Q: How can an antibody grip a largely helical surface that mixes charged side chains, small polar groups and exposed backbone?

A: It has to find partners for polar groups that would otherwise face water, while fitting against the nonpolar patches between them. Here that surface belongs to a MarR family transcriptional regulator from Atopobiaceae, possibly one domain of it. All structures and outcomes discussed are computed predictions, and none comes from an experiment.

Q: The target sequence is: MDVLYRESDKLYYELARNCGLSETAYWILYAIEVSGGSITQRQIASNFSYSKQTVNSALKTLEARGLVELDYVEGSRRSKLVSLTPGGRAFSDERIRPAIAAEDRAFTSLAPEERLELLRLVSAYTEAIDRELAKLREGECDR

The starting antibody Fv is: VH: EVQLVQSGAEVKKPGASVKVSCKASGYTFTDYAIYWVRQAPGQGLEWIGEIIPVDGFTNFNEKFKSRATLTVDTSTSTAYLELSSLRSEDTAVYYCARMGKDIYWGQGTLVTVSS VL: DIQMTQSPSSLSASVGDRVTITCKASQNISYSLAWFQQKPGKAPKGLIRSTSKLESGVPSRFSGSGSGTDFTLTISSLQPEDFATYYCQQFWNIPYTFGQGTKVEIK

In silico complex, binder last:
């Protein structure tokens, strides 16, 4: 299982680098696309377990390239909404959406019952490993 | 005030290496990418590569990829460019720049390669 | 590599003139273009990013326009401090290439 995660990460790292992006910047653009065109900075940090600094750095890179824009969420100057610019949409259509489509084709190449079983097993394993690692954190850190 | 202060001029022989430093101040160093650009005497600008200090991600102009190394020291807010196997055509002013909504440049470092 | 070609290579103009510099990309780069100013012996200074967005502190006499392959920097009323060389740079694909520069001389 751990080897599969490392192999998957390597594939996505190479895909992002071929787009001239850090892995974090790639996943931000990916997240915007799958969220229907916008996502908050807080959601990015939470959904990917990225530090605030990592998200800030990637967003500033994307903003400097003219690919995203940041707007304040209504009523908050600290919670920013991230969305694609016209240039970002063009970039995503060329570089991000094809990858999402390839992932969809890979998943649907499995039989429907295999898709359900894969999701069930991955979820079960993820919950089990989270519980076991939580024991180490509590016993190891006391903080 | 954002500042990028680069190391002093260097004179090198062909085949040697040079390491240029770029010390940043006036902002959170790990929030912004650093670009490296060079300019040969009387010539235009050439992009060398970039580094993102928070995770060390680098990207390079293929022309320099085999000879250039980009690093950061976050404890001193300093970025480094090392260029190896120097040739006379590497004689140039080397700039660092902090990329963002506004772009800030270092003052430049002249590297002279002569036999 | 994406080639960026500026026109003209140099020009002379009087204070108060409207100056237009063009930058042409060898392929579609959407809006991923920035403009820089460089005075003799100095580092470049950012003027415009994403084709038309002025950087902080840049005078409003500077403006940028275009998309795709054809881009323009305009200085609406040239000032003595605008004597410099101007560069465009694309940010669509690495390497992020620059134009060859346009030298603006004040009469």
């Amino acid at each position: 299982m751990d080897v599969l995660y490392r192999e998957s990460d390597k594939l996505y790292y190479e895909l992002a680098r071929n787009c001239g992006l850090s892995e974090t910047a790639y996943w931000i653009l990916y997240a915007i696309e799958v969220s229907g065109g916008s996502i908050t900075q807080r959601q990015i940090a939470s959904n990917f377990s990225y530090s605030k600094q990592t998200v800030n750095s990637a967003l500033k890179t994307l903003e400097a390239r003219g690919l995203v824009e940041l707007d304040y969420v209504e009523g908050s100057r600290r919670s920013k909404l991230v969305s694609l610019t016209p240039g970002g949409r063009a970039f995503s259509d060329e570089r991000i959406r094809p990858a999402i489509a390839a992932e969809d084709r890979a998943f649907t190449s499995l039989a429907p019952e295999e898709r359900l079983e894969l999701l069930r097993l991955v979820s079960a394993y993820t919950e089990a490993i989270d519980r076991e690692l939580a024991k180490l954190r509590e016993g190891e850190c006391d903080r | 005030e954002v500042q990028l202060v680069q190391s002093g001029a260097e004179v090198k022989k062909p085949g040697a290496s040079v390491k240029v430093s770029c010390k940043a101040s006036g902002y959170t160093f790990t929030d912004y990418a650093i670009y490296w650009v060079r300019q040969a005497p009387g010539q235009g600008l050439e992009w060398i590569g970039e580094i993102i200090p928070v995770d060390g991600f680098t990207n390079f102009n293929e022309k320099f990829k085999s000879r250039a190394t980009l690093t950061v020291d976050t404890s001193t807010s300093t970025a480094y460019l090392e260029l190896s196997s120097l040739r006379s055509e590497d004689t140039a002013v080397y700039y660092c720049a902090r990329m963002g909504k506004d772009i800030y440049w270092g003052q430049g470092t002249l590297v002279t390669v002569s036999s | 590599d994406i080639q960026m070609t500026q026109s003209p290579s140099s020009l002379s103009a009087s204070v108060g003139d409207r100056v237009t510099i063009t930058c042409k990309a060898s392929q579609n780069i959407s809006y991923s273009l920035a403009w820089f100013q460089q005075k003799p012996g100095k580092a470049p200074k950012g003027l415009i990013r994403s084709t038309s967005k002025l950087e902080s502190g840049v005078p409003s006499r500077f403006s940028g326009s275009g998309s795709g392959t054809d881009f323009t920097l305009t200085i609406s009323s040239l000032q003595p401090e605008d004597f410099a060389t101007y560069y465009c740079q694309q940010f669509w694909n690495i390497p992020y290439t620059f134009g060859q520069g346009t030298k603006v001389e004040i009469k």

How are residues identified?

A: Numbering runs sequentially along each chain. Binder residues carry VH or VL, and all others belong to the target.

Q: What does the first trial, VL Ser32Val in CDR-L1, do?

A: Predicted binding is stronger. The serine only grazes target Arg65 and Leu67, whereas valine packs against Leu67 and Gly87, and VL Phe91 now rests against Arg65. A branched nonpolar side chain seems to fill this spot better than a small hydroxyl. This becomes the running best.

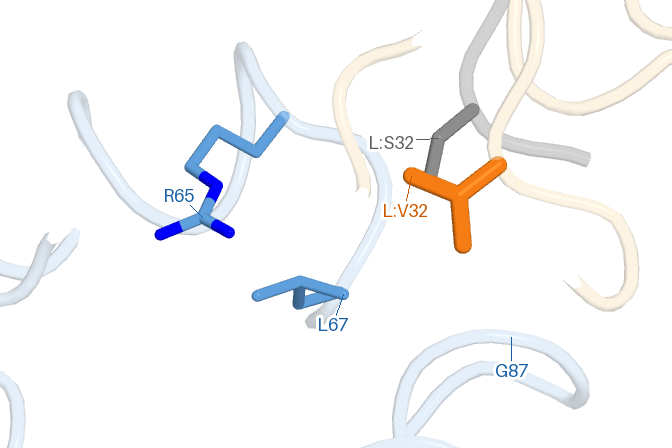
VL Ser32Val beside target Arg65, Leu67 and Gly87, with the old side chain gray, the new one orange and target residues blue. Only one of the repeated predictions is pictured each time, with dashes for its possible hydrogen bonds; only those that persist from model to model count as bonds in the text.

Q: How about VH Asp31Leu in CDR-H1, VH Asn59Gln in CDR-H2 and VL Tyr96Trp in CDR-L3?

A: The prediction is about level, so the running best stands. VH Leu31 trades a hydrogen bond to target Asn56 for packing on Gln53 and Asn56. The longer VH Gln59 reaches the backbone of Gly20 with a hydrogen bond. VL Trp96 still lies against Arg65 but lacks the tyrosine's hydrogen bond. Gains and losses may cancel.

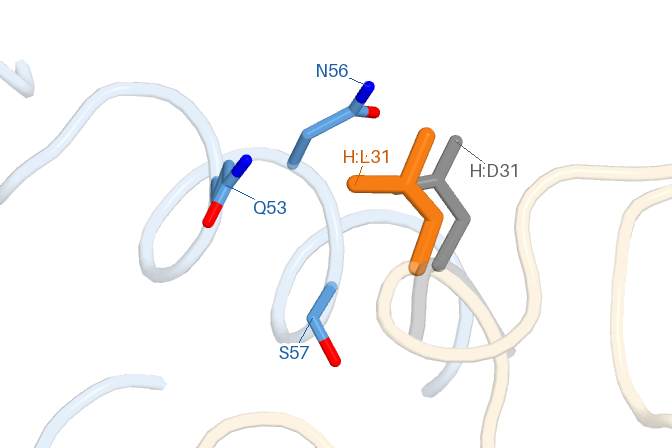
VH Asp31Leu with target Gln53, Asn56 and Ser57.

Q: And VH Asn59Thr with VL Tyr31Phe, in CDR-L1, and VL Phe91Tyr, in CDR-L3?

A: The calculation strongly disfavors them. Beforehand, VH Asn59 skims the target, VL Tyr31 packs on Pro86, and VL Phe91 both packs on Arg65 and hydrogen-bonds to it through the backbone. Afterward, no reliable binding arrangement emerges, so this trial alone cannot assign blame.

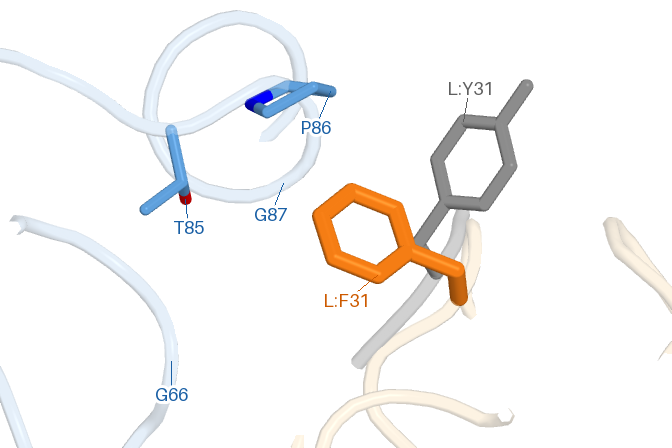
VL Tyr31Phe with target Gly66, Thr85, Pro86 and Gly87.

Q: What comes of VH Asp31Glu, VH Lys101Pro in CDR-H3 and VL Glu55Gln in CDR-L2?

A: Predicted binding is essentially unchanged. VH Glu31 keeps the hydrogen bond to target Asn56, packs on Gln53 and Asn56, and forms a salt bridge with Lys60. VH Pro101 touches Lys60 as well as Glu63, while VL position 55 makes no lasting contact either way. VL Arg49 also pairs with Glu63. The new charge pairs may barely repay the cost of shedding water.

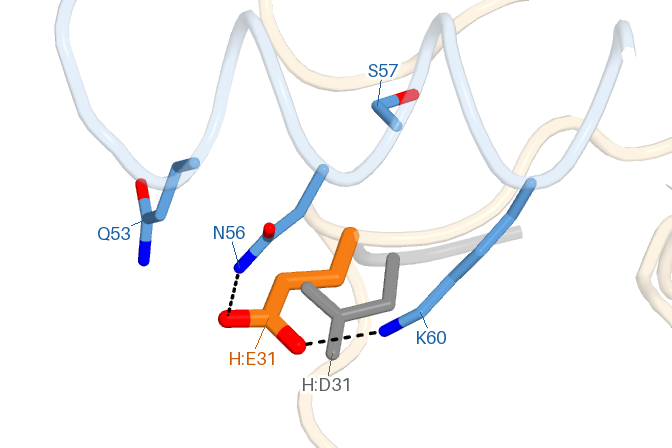
VH Asp31Glu with target Gln53, Asn56, Ser57 and Lys60.

Q: What about VH Lys101Pro alone?

A: It comes out even with the running best. Lysine and proline both pack against target Glu63, which suggests that the lysine's positive charge contributes little.

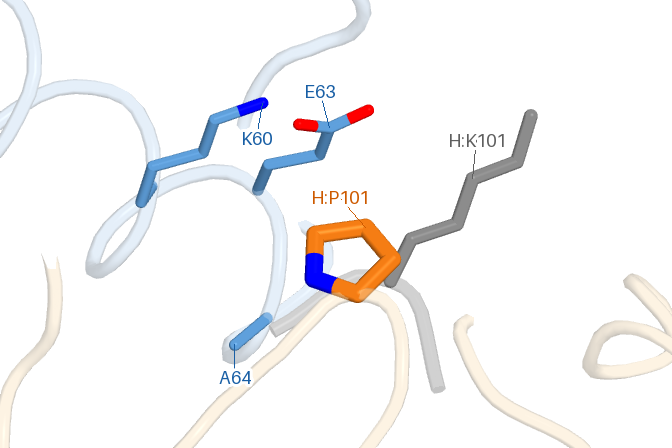
VH Lys101Pro with target Lys60, Glu63 and Ala64.

Q: How does VH Thr30Asn in CDR-H1 fare?

A: The calculation has no real preference. Asparagine keeps the packing on target Gln53 but loses the threonine's hydrogen bond. Neighboring VH Asp31 picks up a bond to Gln53, perhaps compensating.

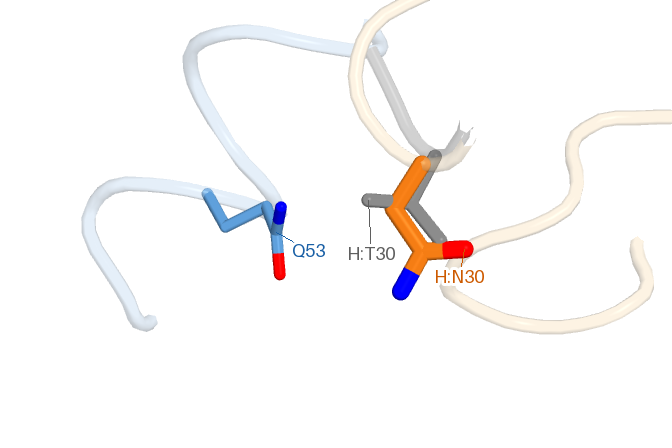
VH Thr30Asn with target Gln53.

Q: What happens when VH Asp31Glu joins VL Ser30Gly and VL Tyr31Asp, both in CDR-L1?

A: Predicted binding stays about the same. VH Glu31 again bonds to target Asn56 and pairs with Lys60, while VL Gly30 gives up a marginal contact. VL Asp31 replaces ring packing on Pro86 with a hydrogen bond to the Gly87 backbone. Elsewhere, VL Arg49 bonds to the Ala64 backbone and VH Met99 loses its packing on Ala64. Polar contacts replace nonpolar ones without net benefit.

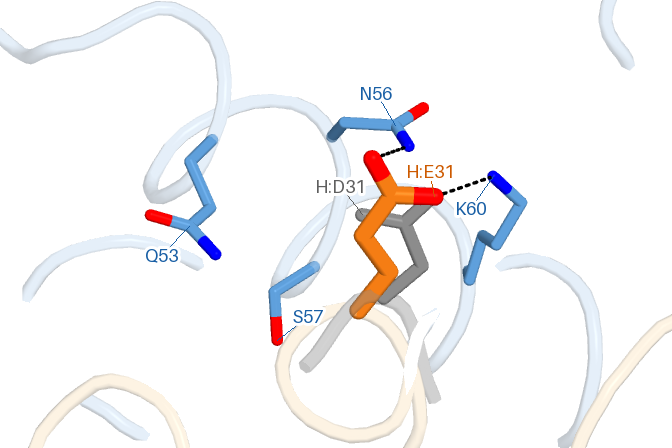
VH Asp31Glu with target Gln53, Asn56, Ser57 and Lys60.

Q: What does VL Phe91Tyr do by itself?

A: This is expected to be a far weaker binder. The phenylalanine sits against target Arg65, and with tyrosine the complex has no dependable predicted arrangement. The added hydroxyl may lack room or a polar partner. This mutation would be enough to account for the drop in the earlier trial that includes it.

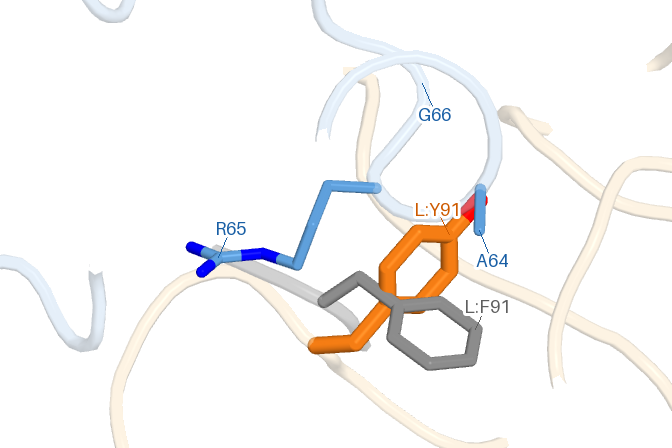
VL Phe91Tyr with target Ala64, Arg65 and Gly66.

Q: What about VH Asp31Glu with VH Ile52Asp in CDR-H2 and VL Ile94Asn in CDR-L3?

A: The set comes out ahead in the prediction. VH Glu31 retains the bond to target Asn56 and adds packing on Gln53 and Asn56. VH Ile52 only brushes Ser22, Ser57 and Thr61, whereas aspartate hydrogen-bonds to Ser57, a sensible match for a hydroxyl-rich patch. VL Asn94 drops the isoleucine's faint contact with Arg17 and Gly20. No mutation is isolated, so the credit is shared, and all three enter the running best.

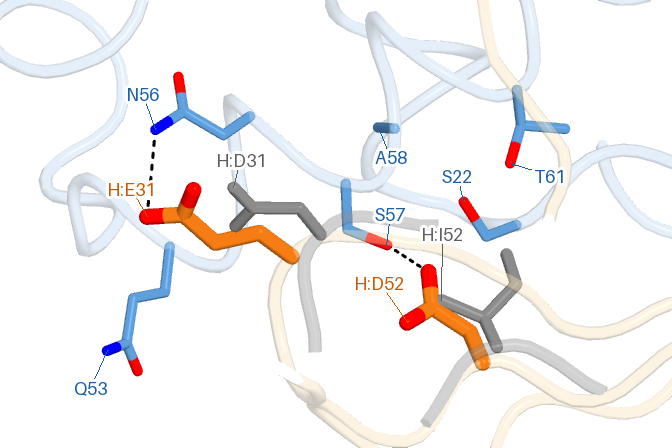
VH Asp31Glu and VH Ile52Asp with target Ser22, Gln53, Asn56, Ser57, Ala58 and Thr61.

Q: From there, what do VH Glu31Leu, VH Tyr35Trp in CDR-H1 and VH Thr58Tyr in CDR-H2 do?

A: Predicted binding is weaker. VH Leu31 keeps the packing but cannot hydrogen-bond to target Asn56. VH Trp35 just reaches Arg65, VH Tyr58 makes a backbone hydrogen bond to Arg17, and VL Phe91 gains packing on Ala64. However, VL Ser50 loses its bond to the Gly66 backbone. The bulkier rings may shift the fit, though no single cause stands out.

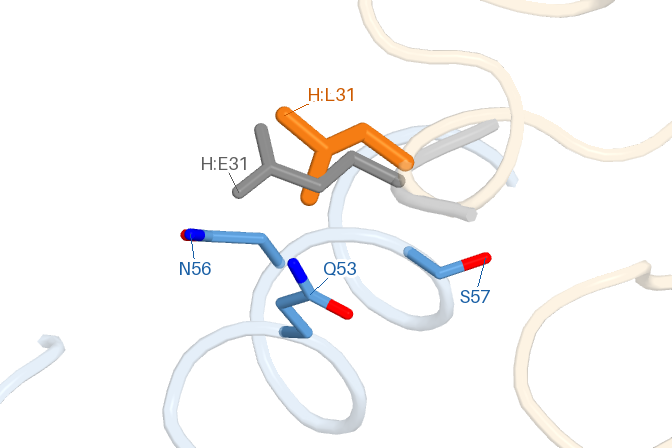
VH Glu31Leu with target Gln53, Asn56 and Ser57.

Q: How is VL Tyr96Arg received?

A: It is disfavored by the calculation. Tyrosine packs on target Arg65 and hydrogen-bonds to it. Arginine still packs there and bonds to the Gly20 backbone, but it puts a positive charge beside another, and repulsion probably outweighs the new bond.

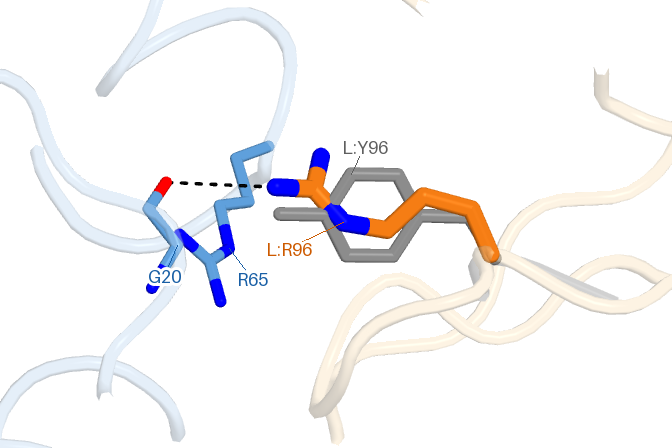
VL Tyr96Arg with target Gly20 and Arg65.

Q: And VH Tyr35Asn?

A: The prediction hardly moves. Neither side chain makes a persistent contact with the target, which fits the indifference.

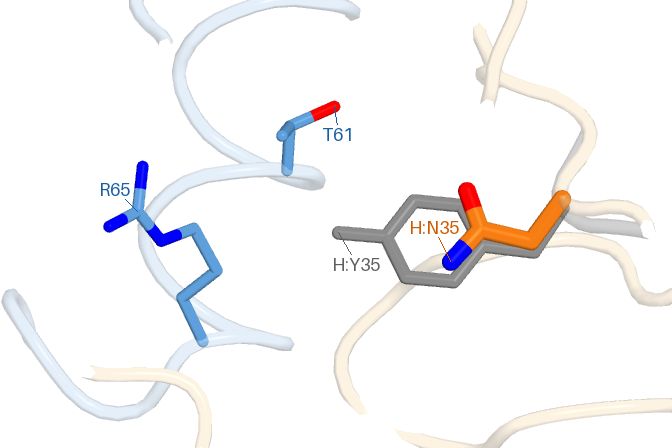
VH Tyr35Asn with target Thr61 and Arg65.

Q: What follows from VH Ala33Arg in CDR-H1, VH Val54Ala in CDR-H2 and the framework mutation VL Arg49Lys?

A: The design falls far behind in the prediction. VH Arg33 hydrogen-bonds to target Ser22 and Thr61, which is a closer engagement than alanine makes. VL Lys49 packs on Ala64 and VH Phe57 on Arg17. But VH Ala54 largely gives up the valine's packing on Gln53, Thr54 and Ser57, and VL Ser50 loses its bond to Gly66. Lost packing and crowding by the arginine are both plausible causes.

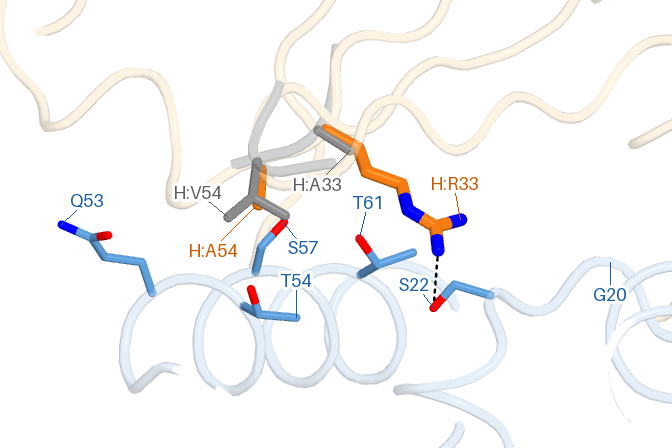
VH Ala33Arg and VH Val54Ala with target Gly20, Ser22, Gln53, Thr54, Ser57 and Thr61.

Q: What about VL Tyr96Val?

A: A weaker binder is expected. Valine loses both the packing and the hydrogen bond to target Arg65, although VL Phe91 gains contact with Ala64. Alongside the arginine and tryptophan variants, this suggests that the position suits a large, uncharged ring.

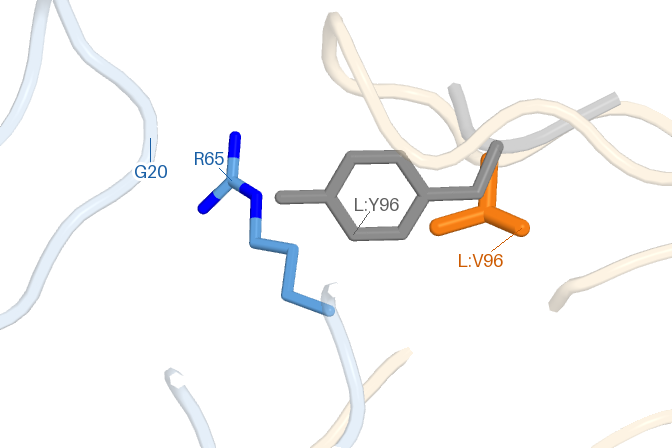
VL Tyr96Val with target Gly20 and Arg65.

Q: How does VH Tyr32Ser in CDR-H1 compare?

A: Predicted binding is much the same. Tyrosine packs on target Lys60, while serine only grazes Ser57 and Lys60. The ring's contact with this flexible lysine appears dispensable.

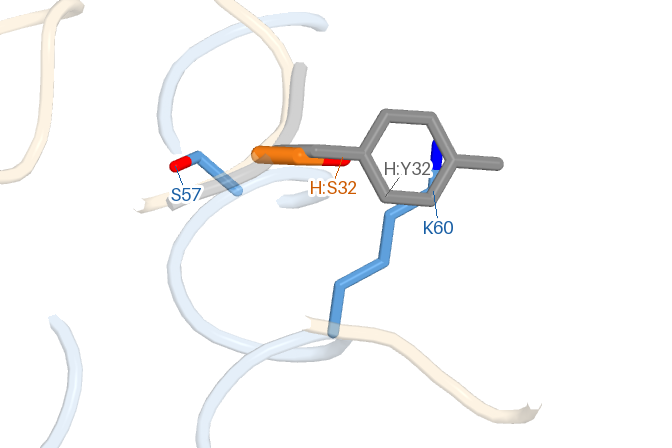
VH Tyr32Ser with target Ser57 and Lys60.

Q: And VH Glu31Asp with VH Met99Leu in CDR-H3 and VL Val32Ala?

A: The calculation disfavors the combination. VH Asp31 keeps the bond to target Asn56 and swaps packing for a salt bridge with Lys60. VH Leu99 packs on Ala64 as methionine does. VL Ala32 no longer reaches Leu67 or Gly87, and the backbone-mediated bonds from VL Ser50 to Gly66 and from VL Phe91 and VL Trp92 to Arg65 vanish. Losing the valine is a likely contributor, given the first trial, but it is not isolated here.

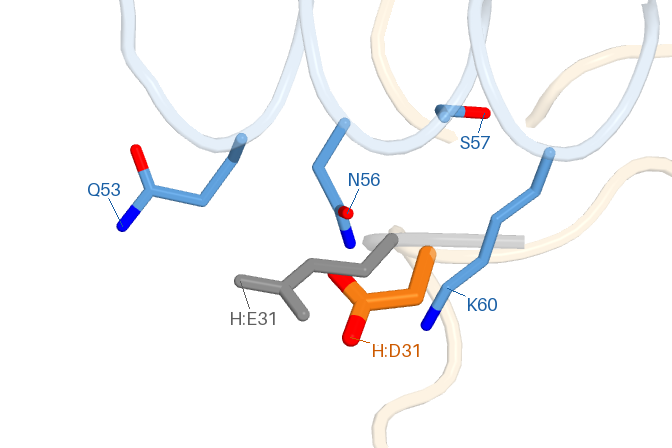
VH Glu31Asp with target Gln53, Asn56, Ser57 and Lys60.

Q: Which design is best overall?

A: The one carrying VL Ser32Val, VH Asp31Glu, VH Ile52Asp and VL Ile94Asn. Its predicted binding is far stronger than that of the start, with moderate confidence in the modelled interface.

Its sequence is: VH: EVQLVQSGAEVKKPGASVKVSCKASGYTFTEYAIYWVRQAPGQGLEWIGEIDPVDGFTNFNEKFKSRATLTVDTSTSTAYLELSSLRSEDTAVYYCARMGKDIYWGQGTLVTVSS VL: DIQMTQSPSSLSASVGDRVTITCKASQNISYVLAWFQQKPGKAPKGLIRSTSKLESGVPSRFSGSGSGTDFTLTISSLQPEDFATYYCQQFWNNPYTFGQGTKVEIK

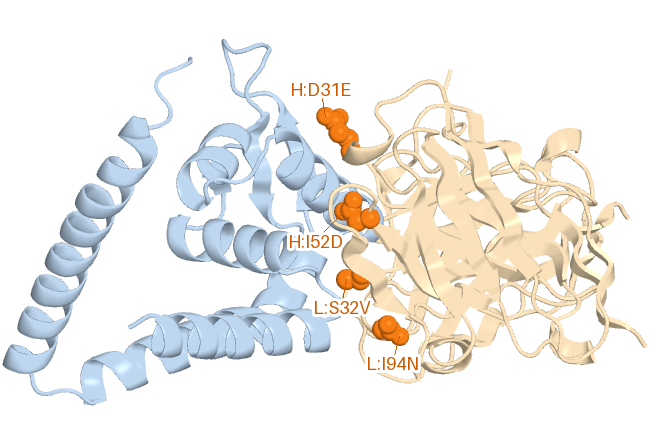
The whole final complex, with the target pale blue, the binder pale orange and side chains that differ from the start as orange spheres.

Q: What does this target want from a binder?

A: The predictions favor uncharged aromatic rings around target Arg65, with phenylalanine at VL 91 and tyrosine at VL 96, supported by backbone hydrogen bonds from VL Phe91 and VL Trp92. Nearby, they favor a compact branched side chain, VL Val32, against Leu67 and Gly87. On the polar helix bearing Gln53, Asn56 and Ser57, the preferred design has the hydrogen-bond acceptors VH Glu31 and VH Asp52 alongside packing from VH Val54, though their separate contributions are unresolved.

VH positions 30, 32, 35 and 101 tolerate the single replacements tried. The predictions argue against tyrosine at VL 91 and against a positive or small side chain at VL 96. Less directly, they caution against shrinking VL Val32 or VH Val54, or disturbing the bond between VL Ser50 and target Gly66. Extra salt bridges and hydrogen bonds do not reliably strengthen predicted binding here.